Designing an antibody against a Bacillota RNA-binding protein

Target, an RNA-binding protein from Bacillota: MCESTAYLITPEGERKIMDYVVEIIPQADGKLFLSDILGEEKIIEGMLKEVKLLDHKIMIEKIN

Starting antibody Fv, with the heavy and light chains each numbered sequentially: VH: EVKLLESGGGLVQPGGSLKLSCAASGFTINRYYMNWVRQAPGKGLEWIGEINRIGDKTNYTPSLKDKFIISRDNAKNTLYLQMIKVRSEDTALYYCVRWDHKEDMLDSWGQGTLVTVSA VL: QAVVTQESALTTSPGETVTLTCRSSTGAITEDSAVNWVQEKPDHLFTGLIGGTTNRNPGVPARFSGSLIGDKAALTITGAQTEDEAIYFCALQRGDYVVFGGGTKLTVL

The predicted pose of the binder on its target:
């Protein structure tokens, strides 16, 4: 959980957004707030699609 | 003023090993993913790999797995590339590149250090 | 596995607008693809121009812009200068990896 990497799904594949994610907080207007173990913060447009606990992966997909 | 300076290149025989360094100045590398990229003579760019900010996770181009070890020493503000059992196709300029995670940008490039693999 | 494709060469003239493109074999490029554009000048001088598909690196001249054209990323030079003669690479993230295109040699005559 605390060692999870967040990825954004794109039509051509996926790309890494943030390593060592410690917080994912839904915002109003279809956005997610993310923060990592070093205190870096990011707001992205999307929703959680899949959390692969054994793989330590969080998959996010943009809302249309 | 952000600067990246690669060093440690030179002539090496096939099967040998070599460790490259990248000294950073004008910023501290501890907040940045750092990357190695190479360009063989007359060729385009090939991404070798990256290392995360803490230095405990690396990712490499799959075809280059086991040929390179990326490490960093945040206290010395330095990035490293260990080359293992080099072959002639590893002859290239090797570049240190900073990734700005907030802007999703390869924003700063070093001047490169030349590695020549010759028998 | 992803192949990133660019024009091999383009020719323009000073003052003209020229557009370079970048295409992914695995699907459409979007703003979320975070495309990078990098300039190579002699002798092997690399400058990051664009990241995040559209964000210009500070210090890069305003004539450089990143955008999307259909399923492709585009680098547009509005009012090309003779010093813009260079090789331009695009880069795309695929999972944990970065993949560069083959590069476009831009000639300014």
């Amino acid at each position: 959980m605390c060692e999870s990497t967040a990825y954004l799904i794109t039509p051509e594949g996926e790309r890494k957004i943030m390593d060592y994610v410690v917080e994912i907080i839904p915002q109003a207007d279809g956005k997610l707030f993310l923060s990592d173990i070093l205190g870096e913060e990011k707001i992205i447009e999307g929703m959680l699609k899949e959390v692969k606990l054994l793989d330590h992966k969080i998959m996010i997909e943009k809302i249309n | 003023e952000v600067k990246l300076l690669e060093s440690g290149g030179g002539l090496v025989q096939p099967g040998g090993s070599l460790k490259l360094s990248c000294a950073a100045s004008g910023f501290t590398i501890n907040r940045y993913y750092m990357n190695w990229v190479r360009q063989a003579p007359g060729k385009g760019l090939e991404w070798i790999g990256e290392i995360n900010r803490i230095g405990d996770k690396t990712n490499y181009t799959p075809s280059l797995k086991d040929k390179f070890i990326i490490s960093r020493d945040n206290a010395k503000n330095t990035l490293y590339l260990q080359m293992i059992k080099v072959r002639s196709e590893d002859t290239a300029l090797y570049y240190c590149v900073r990734w700005d995670h907030k802007e999703d940008m390869l924003d700063s490039w070093g001047q490169g250090t030349l590695v020549t693999v010759s028998a | 596995q992803a192949v990133v494709t660019q024009e091999s060469a383009l020719t323009t003239s000073p003052g003209e607008t020229v557009t370079l493109t970048c295409r992914s074999s695995t699907g459409a490029i979007t703003e979320d693809s975070a495309v990078n554009w990098v300039q190579e000048k002699p002798d092997h001088l690399f400058t990051g121009l664009i990241g995040g598909t559209t964000n210009r690196n500070p210090g890069v001249p305003a004539r450089f812009s990143g955008s999307l054209i259909g399923d492709k990323a585009a680098l547009t030079i509005t009012g090309a200068q003779t010093e813009d003669e260079a090789i331009y690479f695009c880069a795309l993230q695929r999972g944990d990896y970065v993949v560069f295109g083959g590069g476009t040699k831009l000639t300014v005559l």

Every structure and outcome here is a computed prediction, not a laboratory measurement.

1. Problem: Can light R94I be regarded as beneficial for engaging the target? Solution: No, it is predicted to be detrimental. Light Arg94 hydrogen-bonds to the backbone of target Glu12, whereas isoleucine, with no side-chain donor, only grazes Glu12 and Glu14. Light Ser24 also leaves target Glu12, and light Asp96 loses its salt bridge to target Lys16. In this setting, nothing seems to make up for these losses.

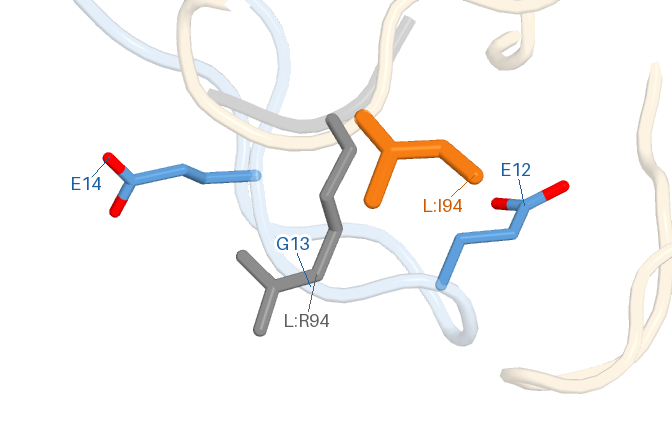
Light R94I beside target Glu12, Gly13 and Glu14, with the old side chain gray, the new one orange and target residues blue. These views use one predicted model apiece and draw its polar contacts as dashes; the text counts only contacts that most of the models share.

2. Problem: True or false: the heavy N59D mutant would outperform the baseline in binding. Solution: False, the two are predicted to tie. Heavy Asn59 hardly reaches target Lys16, while aspartate forms a salt bridge with it. Light Asp96 loses its own bridge to that lysine, so one charge pair may simply substitute for another. The baseline stays.

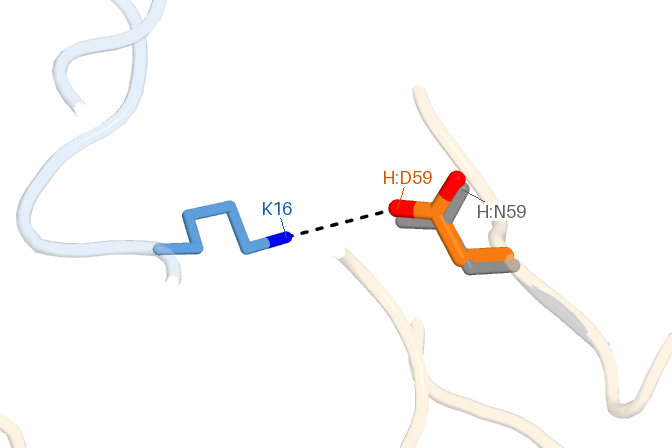
Heavy N59D beside target Lys16.

3. Problem: With heavy N59L, is binding tightened or loosened? Solution: Loosened, by the look of the prediction. Leucine, like asparagine, only brushes target Lys16. Light Asp96 again loses its bridge to that lysine, and a hydrocarbon side chain cannot supply another, which may explain why leucine fares worse than aspartate.

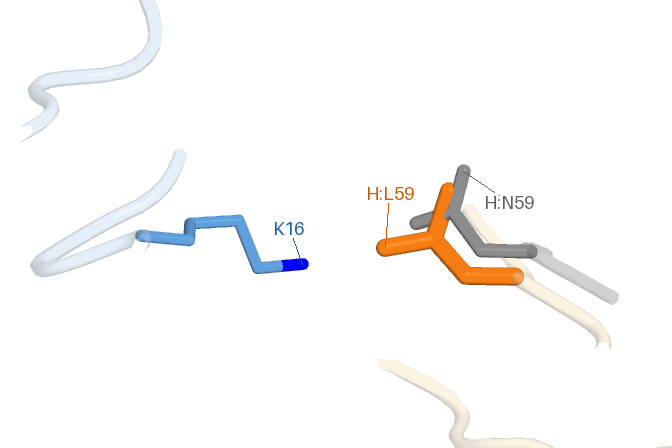
Heavy N59L beside target Lys16.

4. Problem: Do heavy D56P, heavy H101T and light G95A together benefit engagement? Solution: No, they are predicted to be inconsequential. Proline gives up the hydrogen bond from heavy Asp56 to target Tyr20, while heavy Thr101 keeps the backbone bond to target Lys42. Light Ala95 retains its backbone pairing with target Glu14 and adds packing against Tyr7 and Glu14. Gains and losses may cancel, and the baseline stays.

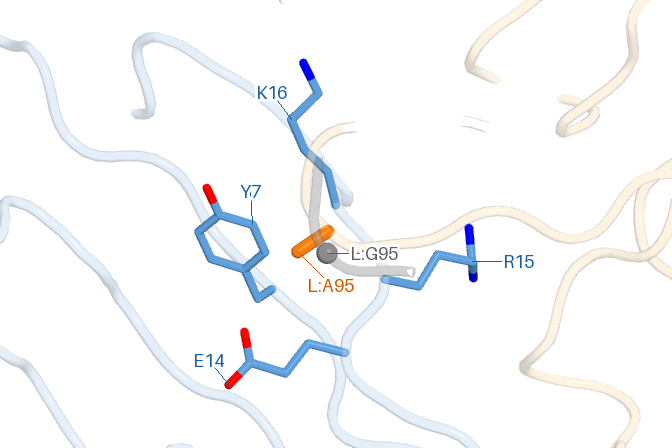
Light G95A beside target Tyr7, Glu14, Arg15 and Lys16.

5. Problem: True or false: the heavy R31F mutant would bind better than the baseline. Solution: False, a tie is expected. Heavy Arg31 merely skims target Leu38, and phenylalanine finds no lasting contact. A hydrophobic ring presumably offers little without a surface to rest on, and it is not kept.

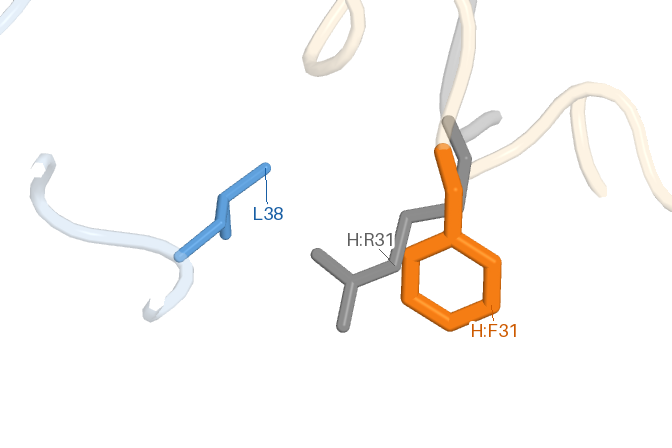
Heavy R31F beside target Leu38.

6. Problem: With heavy R53K and T58A, does binding tighten or loosen? Solution: Seemingly neither, as modelled. Like arginine, heavy Lys53 pairs its charge with target Asp36 and lies against target Leu38. Heavy position 58 has no stable contact before or after. The chemistry is largely conserved, and a few new contacts elsewhere bring no clear advantage, so the baseline stands.

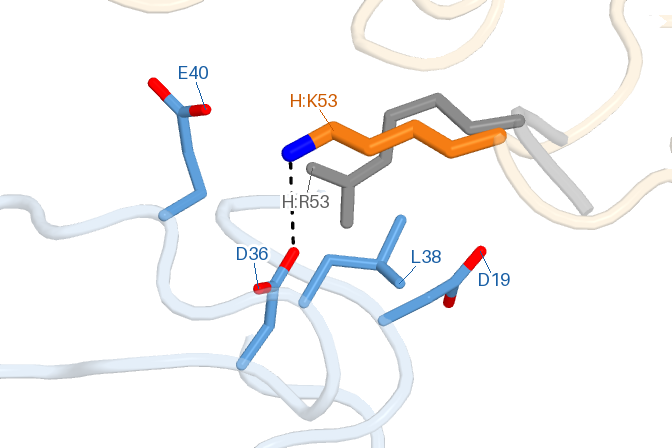
Heavy R53K beside target Asp19, Asp36, Leu38 and Glu40.

7. Problem: Can heavy E50Q, K102D and D104E with light D96Y be considered beneficial? Solution: No, they are predicted to be severely detrimental. The mutant cannot be placed reliably on the target, so its contacts are unknown. In the baseline, heavy Glu50 and light Asp96 both bridge to target Lys16, heavy Asp104 bridges to target Arg15 and Lys42, and heavy Lys102 lies near target Glu40. Neutralizing both partners of Lys16 is one plausible cause among several.

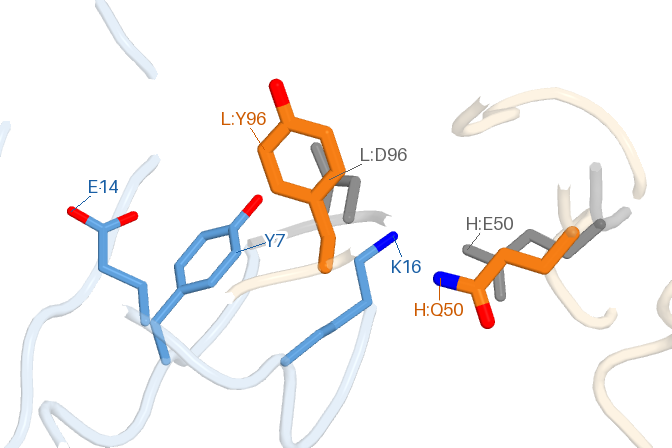
Light D96Y and heavy E50Q with target Tyr7, Glu14 and Lys16.

8. Problem: True or false: a mutant with heavy N52Q, heavy H101T and light R94L would outperform the baseline. Solution: False, it is expected to underperform. The longer heavy Gln52 gains a hydrogen bond to target Asp19, and heavy Thr101 preserves the backbone bond to target Lys42. However, light Leu94 rests against target Glu12 without arginine's hydrogen bond, heavy Arg53 leaves target Leu38, and heavy Asp56 loses its bond to target Tyr20. These losses may outweigh the gains.

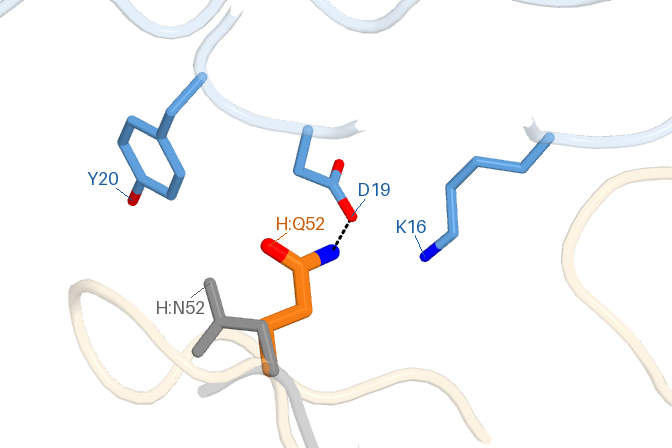
Heavy N52Q beside target Lys16, Asp19 and Tyr20.

9. Problem: With heavy Y33W and E50V plus light T26I and L92D, is binding tightened or loosened? Solution: Greatly loosened, the prediction suggests. No dependable binding arrangement emerges. The replacements remove heavy Tyr33's hydroxyl near target Asp19 and heavy Glu50's charge near target Lys16. Beside target Glu12, they remove light Thr26's hydroxyl and put an acid where light Leu92 packs. Any of these could contribute.

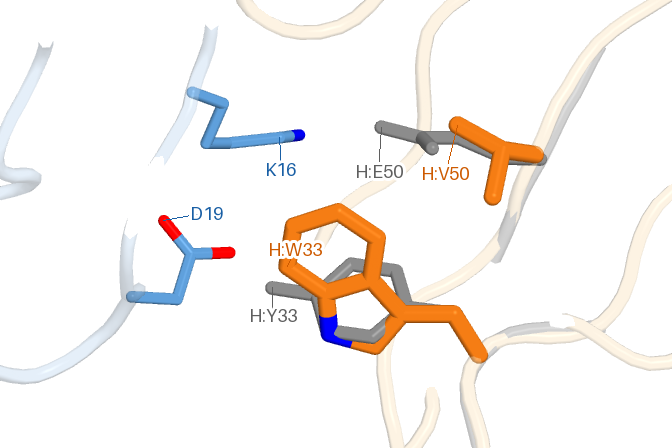
Heavy Y33W and E50V, laid onto the baseline's pose, with target Lys16 and Asp19.

10. Problem: Are light L92V and D96H beneficial for engagement? Solution: No, they are predicted to be detrimental. Again the mutant's placement is uncertain. Valine is shorter than light Leu92, which leans on target Glu12, and histidine lacks the carboxylate with which light Asp96 engages target Tyr7 and Lys16. Either replacement could be responsible.

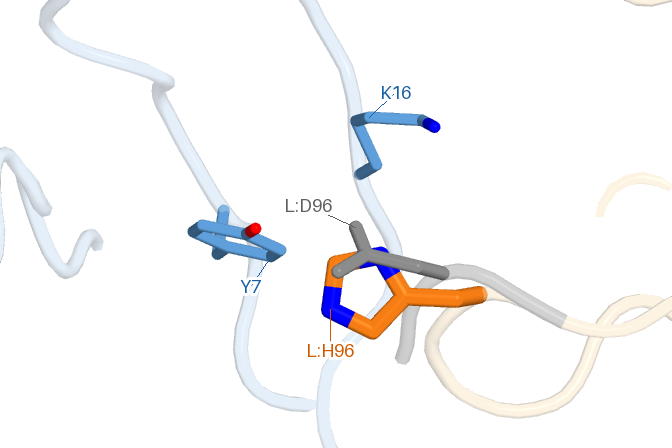
Light D96H with target Tyr7 and Lys16.

11. Problem: True or false: heavy H101N and L106F with light D32V would beat the baseline in binding. Solution: True, the mutant is predicted to outperform it. Heavy Asn101 keeps histidine's backbone bond to target Lys42 and adds hydrogen bonds to target Glu40 and the Ile17 backbone, as suits an amide. Light Val32 trades a salt bridge with target Lys62 for packing against it, retaining contact with target Leu8 and Arg15. Heavy position 106 stays off the target. Credit cannot be divided, and all three enter the baseline.

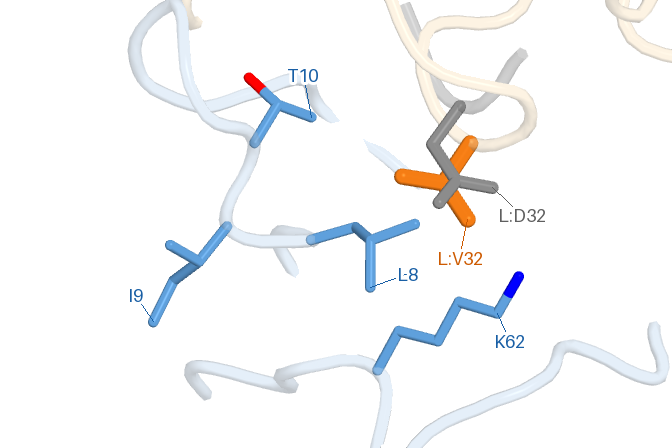
Light D32V beside target Leu8, Ile9, Thr10 and Lys62.

12. Problem: With heavy I54P and K57E, is binding tightened or loosened? Solution: Sharply loosened, as computed. Proline keeps heavy Ile54's contact with target Tyr20 but loses Leu38. Heavy Lys57 bonds to target Thr5 and bridges to Asp19, whereas glutamate turns to target Lys16, whose bridge with heavy Glu50 disappears. Charge reversal near an acid is a likely cost, though proline may also distort the loop.

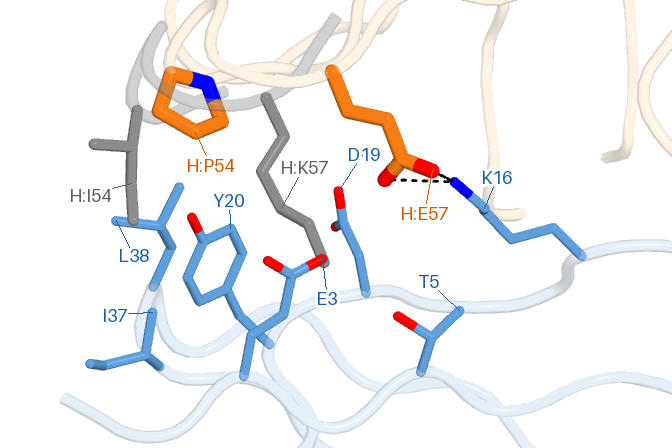
Heavy K57E and I54P with target Thr5, Lys16, Asp19, Tyr20 and Leu38.

13. Problem: Can heavy R53K alone be regarded as beneficial? Solution: Yes, it is predicted to be. Heavy Arg53 now bridges to both target Asp36 and Glu40. Lysine keeps both bridges and the Leu38 contact but no longer packs against Glu40, which gains a bond to the backbone of heavy Lys102 and loses one to heavy Asn101. The slimmer cation may let Glu40 settle differently. The earlier tie included heavy T58A and used another baseline; this time Lys53 is kept.

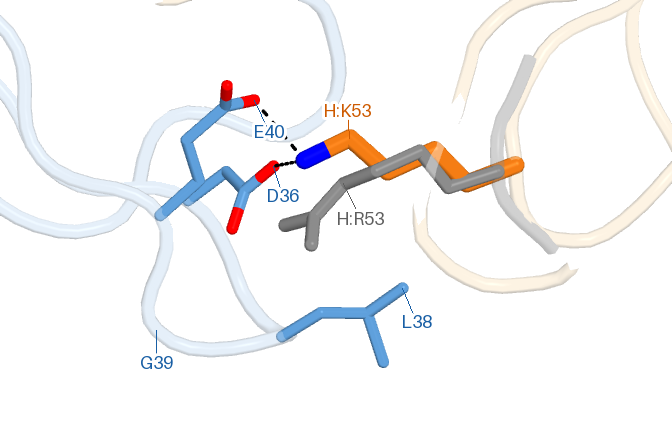
Heavy R53K beside target Asp36, Leu38, Gly39 and Glu40.

14. Problem: True or false: heavy K53N and I54Y with light E31R would outperform the baseline. Solution: False, the mutant is predicted to fall far short. Heavy Tyr54 extends packing from target Tyr20 to Ile37 and Leu38, and light Arg31 swaps a bridge with target Lys62 for one with Glu45. But the short, neutral heavy Asn53 forfeits the bridges to target Asp36 and Glu40, and heavy Lys57 loses its bridge to target Asp19. Extra packing apparently cannot compensate.

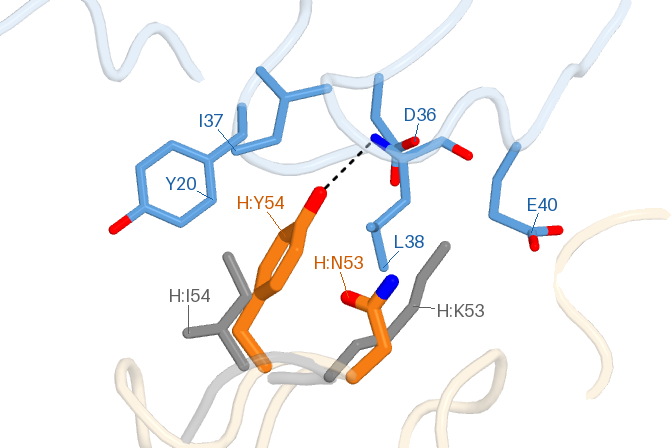
Heavy I54Y and K53N with target Tyr20, Asp36, Ile37, Leu38 and Glu40.

15. Problem: With heavy K102Y plus light G27E and D96W, does binding tighten or loosen? Solution: It loosens greatly, by the look of the model. Heavy Tyr102 loses the backbone bond to target Glu40, and light Trp96 abandons target Tyr7. Light Glu27 gains packing on target Pro11 and Glu12, but light Thr30, Ser33 and Ala34 lose their contacts. The added bulk may unsettle the fit.

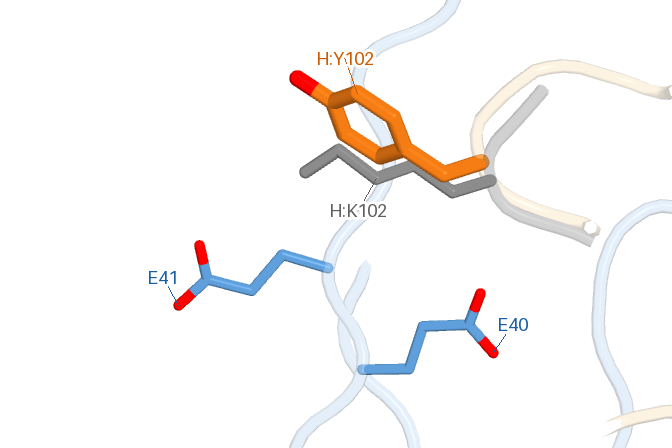
Heavy K102Y beside target Glu40 and Glu41.

16. Problem: Do heavy N30D and light T53I, R94I and Y97G benefit engagement? Solution: Yes, a benefit is predicted. Light Ile94 again loses the bond to target Glu12, heavy position 30 still only grazes target Leu38, and light positions 53 and 97 make no lasting contact. Elsewhere, light Gln93 gains a bond to the backbone of target Lys16, and light Val32 reaches target Thr10. Glycine might let the loop adjust, but the cause is not isolated. All four are kept, including the R94I that fares worse alone in the starting design.

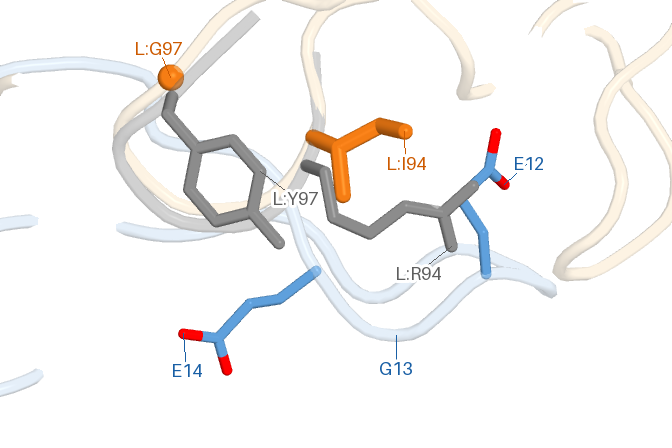
Light R94I and Y97G with target Glu12, Gly13 and Glu14.

17. Problem: True or false: heavy W99R with light V98Y would outperform the baseline. Solution: True, according to the prediction. Neither position holds a steady target contact before or after, so any effect is probably indirect. Heavy Lys57 gains a bond to the backbone of target Glu3, heavy Asn101 re-engages target Glu40, and close approaches of heavy Glu50 and Asp100 to target acids disappear. Both replacements are kept.

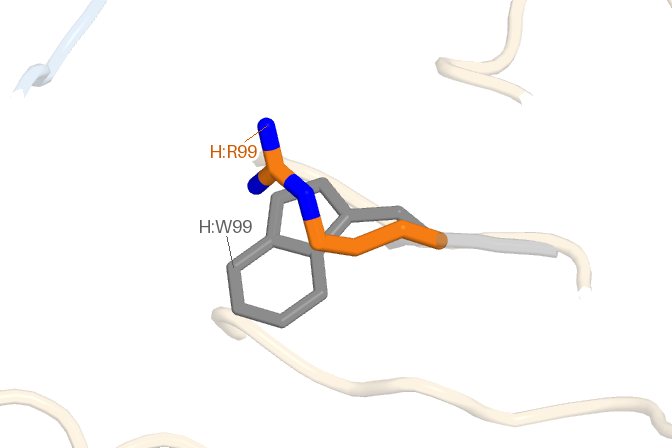
Heavy W99R, with no target residue near enough to be drawn.

The best design carries heavy N30D, R53K, W99R, H101N and L106F, and light D32V, T53I, R94I, Y97G and V98Y. It is predicted to bind far better than the starting antibody, with a confidently modelled interface.

Final sequence: VH: EVKLLESGGGLVQPGGSLKLSCAASGFTIDRYYMNWVRQAPGKGLEWIGEINKIGDKTNYTPSLKDKFIISRDNAKNTLYLQMIKVRSEDTALYYCVRRDNKEDMFDSWGQGTLVTVSA VL: QAVVTQESALTTSPGETVTLTCRSSTGAITEVSAVNWVQEKPDHLFTGLIGGITNRNPGVPARFSGSLIGDKAALTITGAQTEDEAIYFCALQIGDGYVFGGGTKLTVL

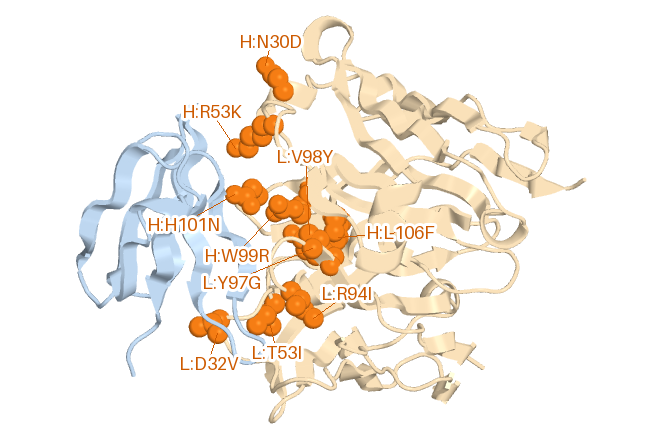
The final complex, with the target pale blue, the binder pale orange and side chains that differ from the start as orange spheres.

On the heavy chain, the predictions favor positive charge facing the target's acids: Lys53 for target Asp36 and Glu40, and Lys57 for target Asp19. Heavy Tyr33 also hydrogen-bonds to target Asp19, heavy Ile54 and Asp56 meet target Tyr20, and heavy Asp104 pairs with target Arg15 and Lys42. A small amide at heavy 101 appears to suit target Glu40 and the Ile17 backbone.

On the light chain, they favor hydrophobic packing, by Val32 on target Leu8, Thr10 and Lys62 and by Leu92 on target Glu12. Light Gln93 and Gly95 hydrogen-bond along the target strand from Glu14 to Lys16, and light Asp96 bonds to target Tyr7.

The predictions disfavor mutants that remove the positive charge at heavy 53 or 57, neutralize heavy Glu50, or put a ring at light 96, although each of these is seen only alongside other replacements. An extra contact does not ensure a predicted gain, and a replacement is best judged in the baseline that will carry it.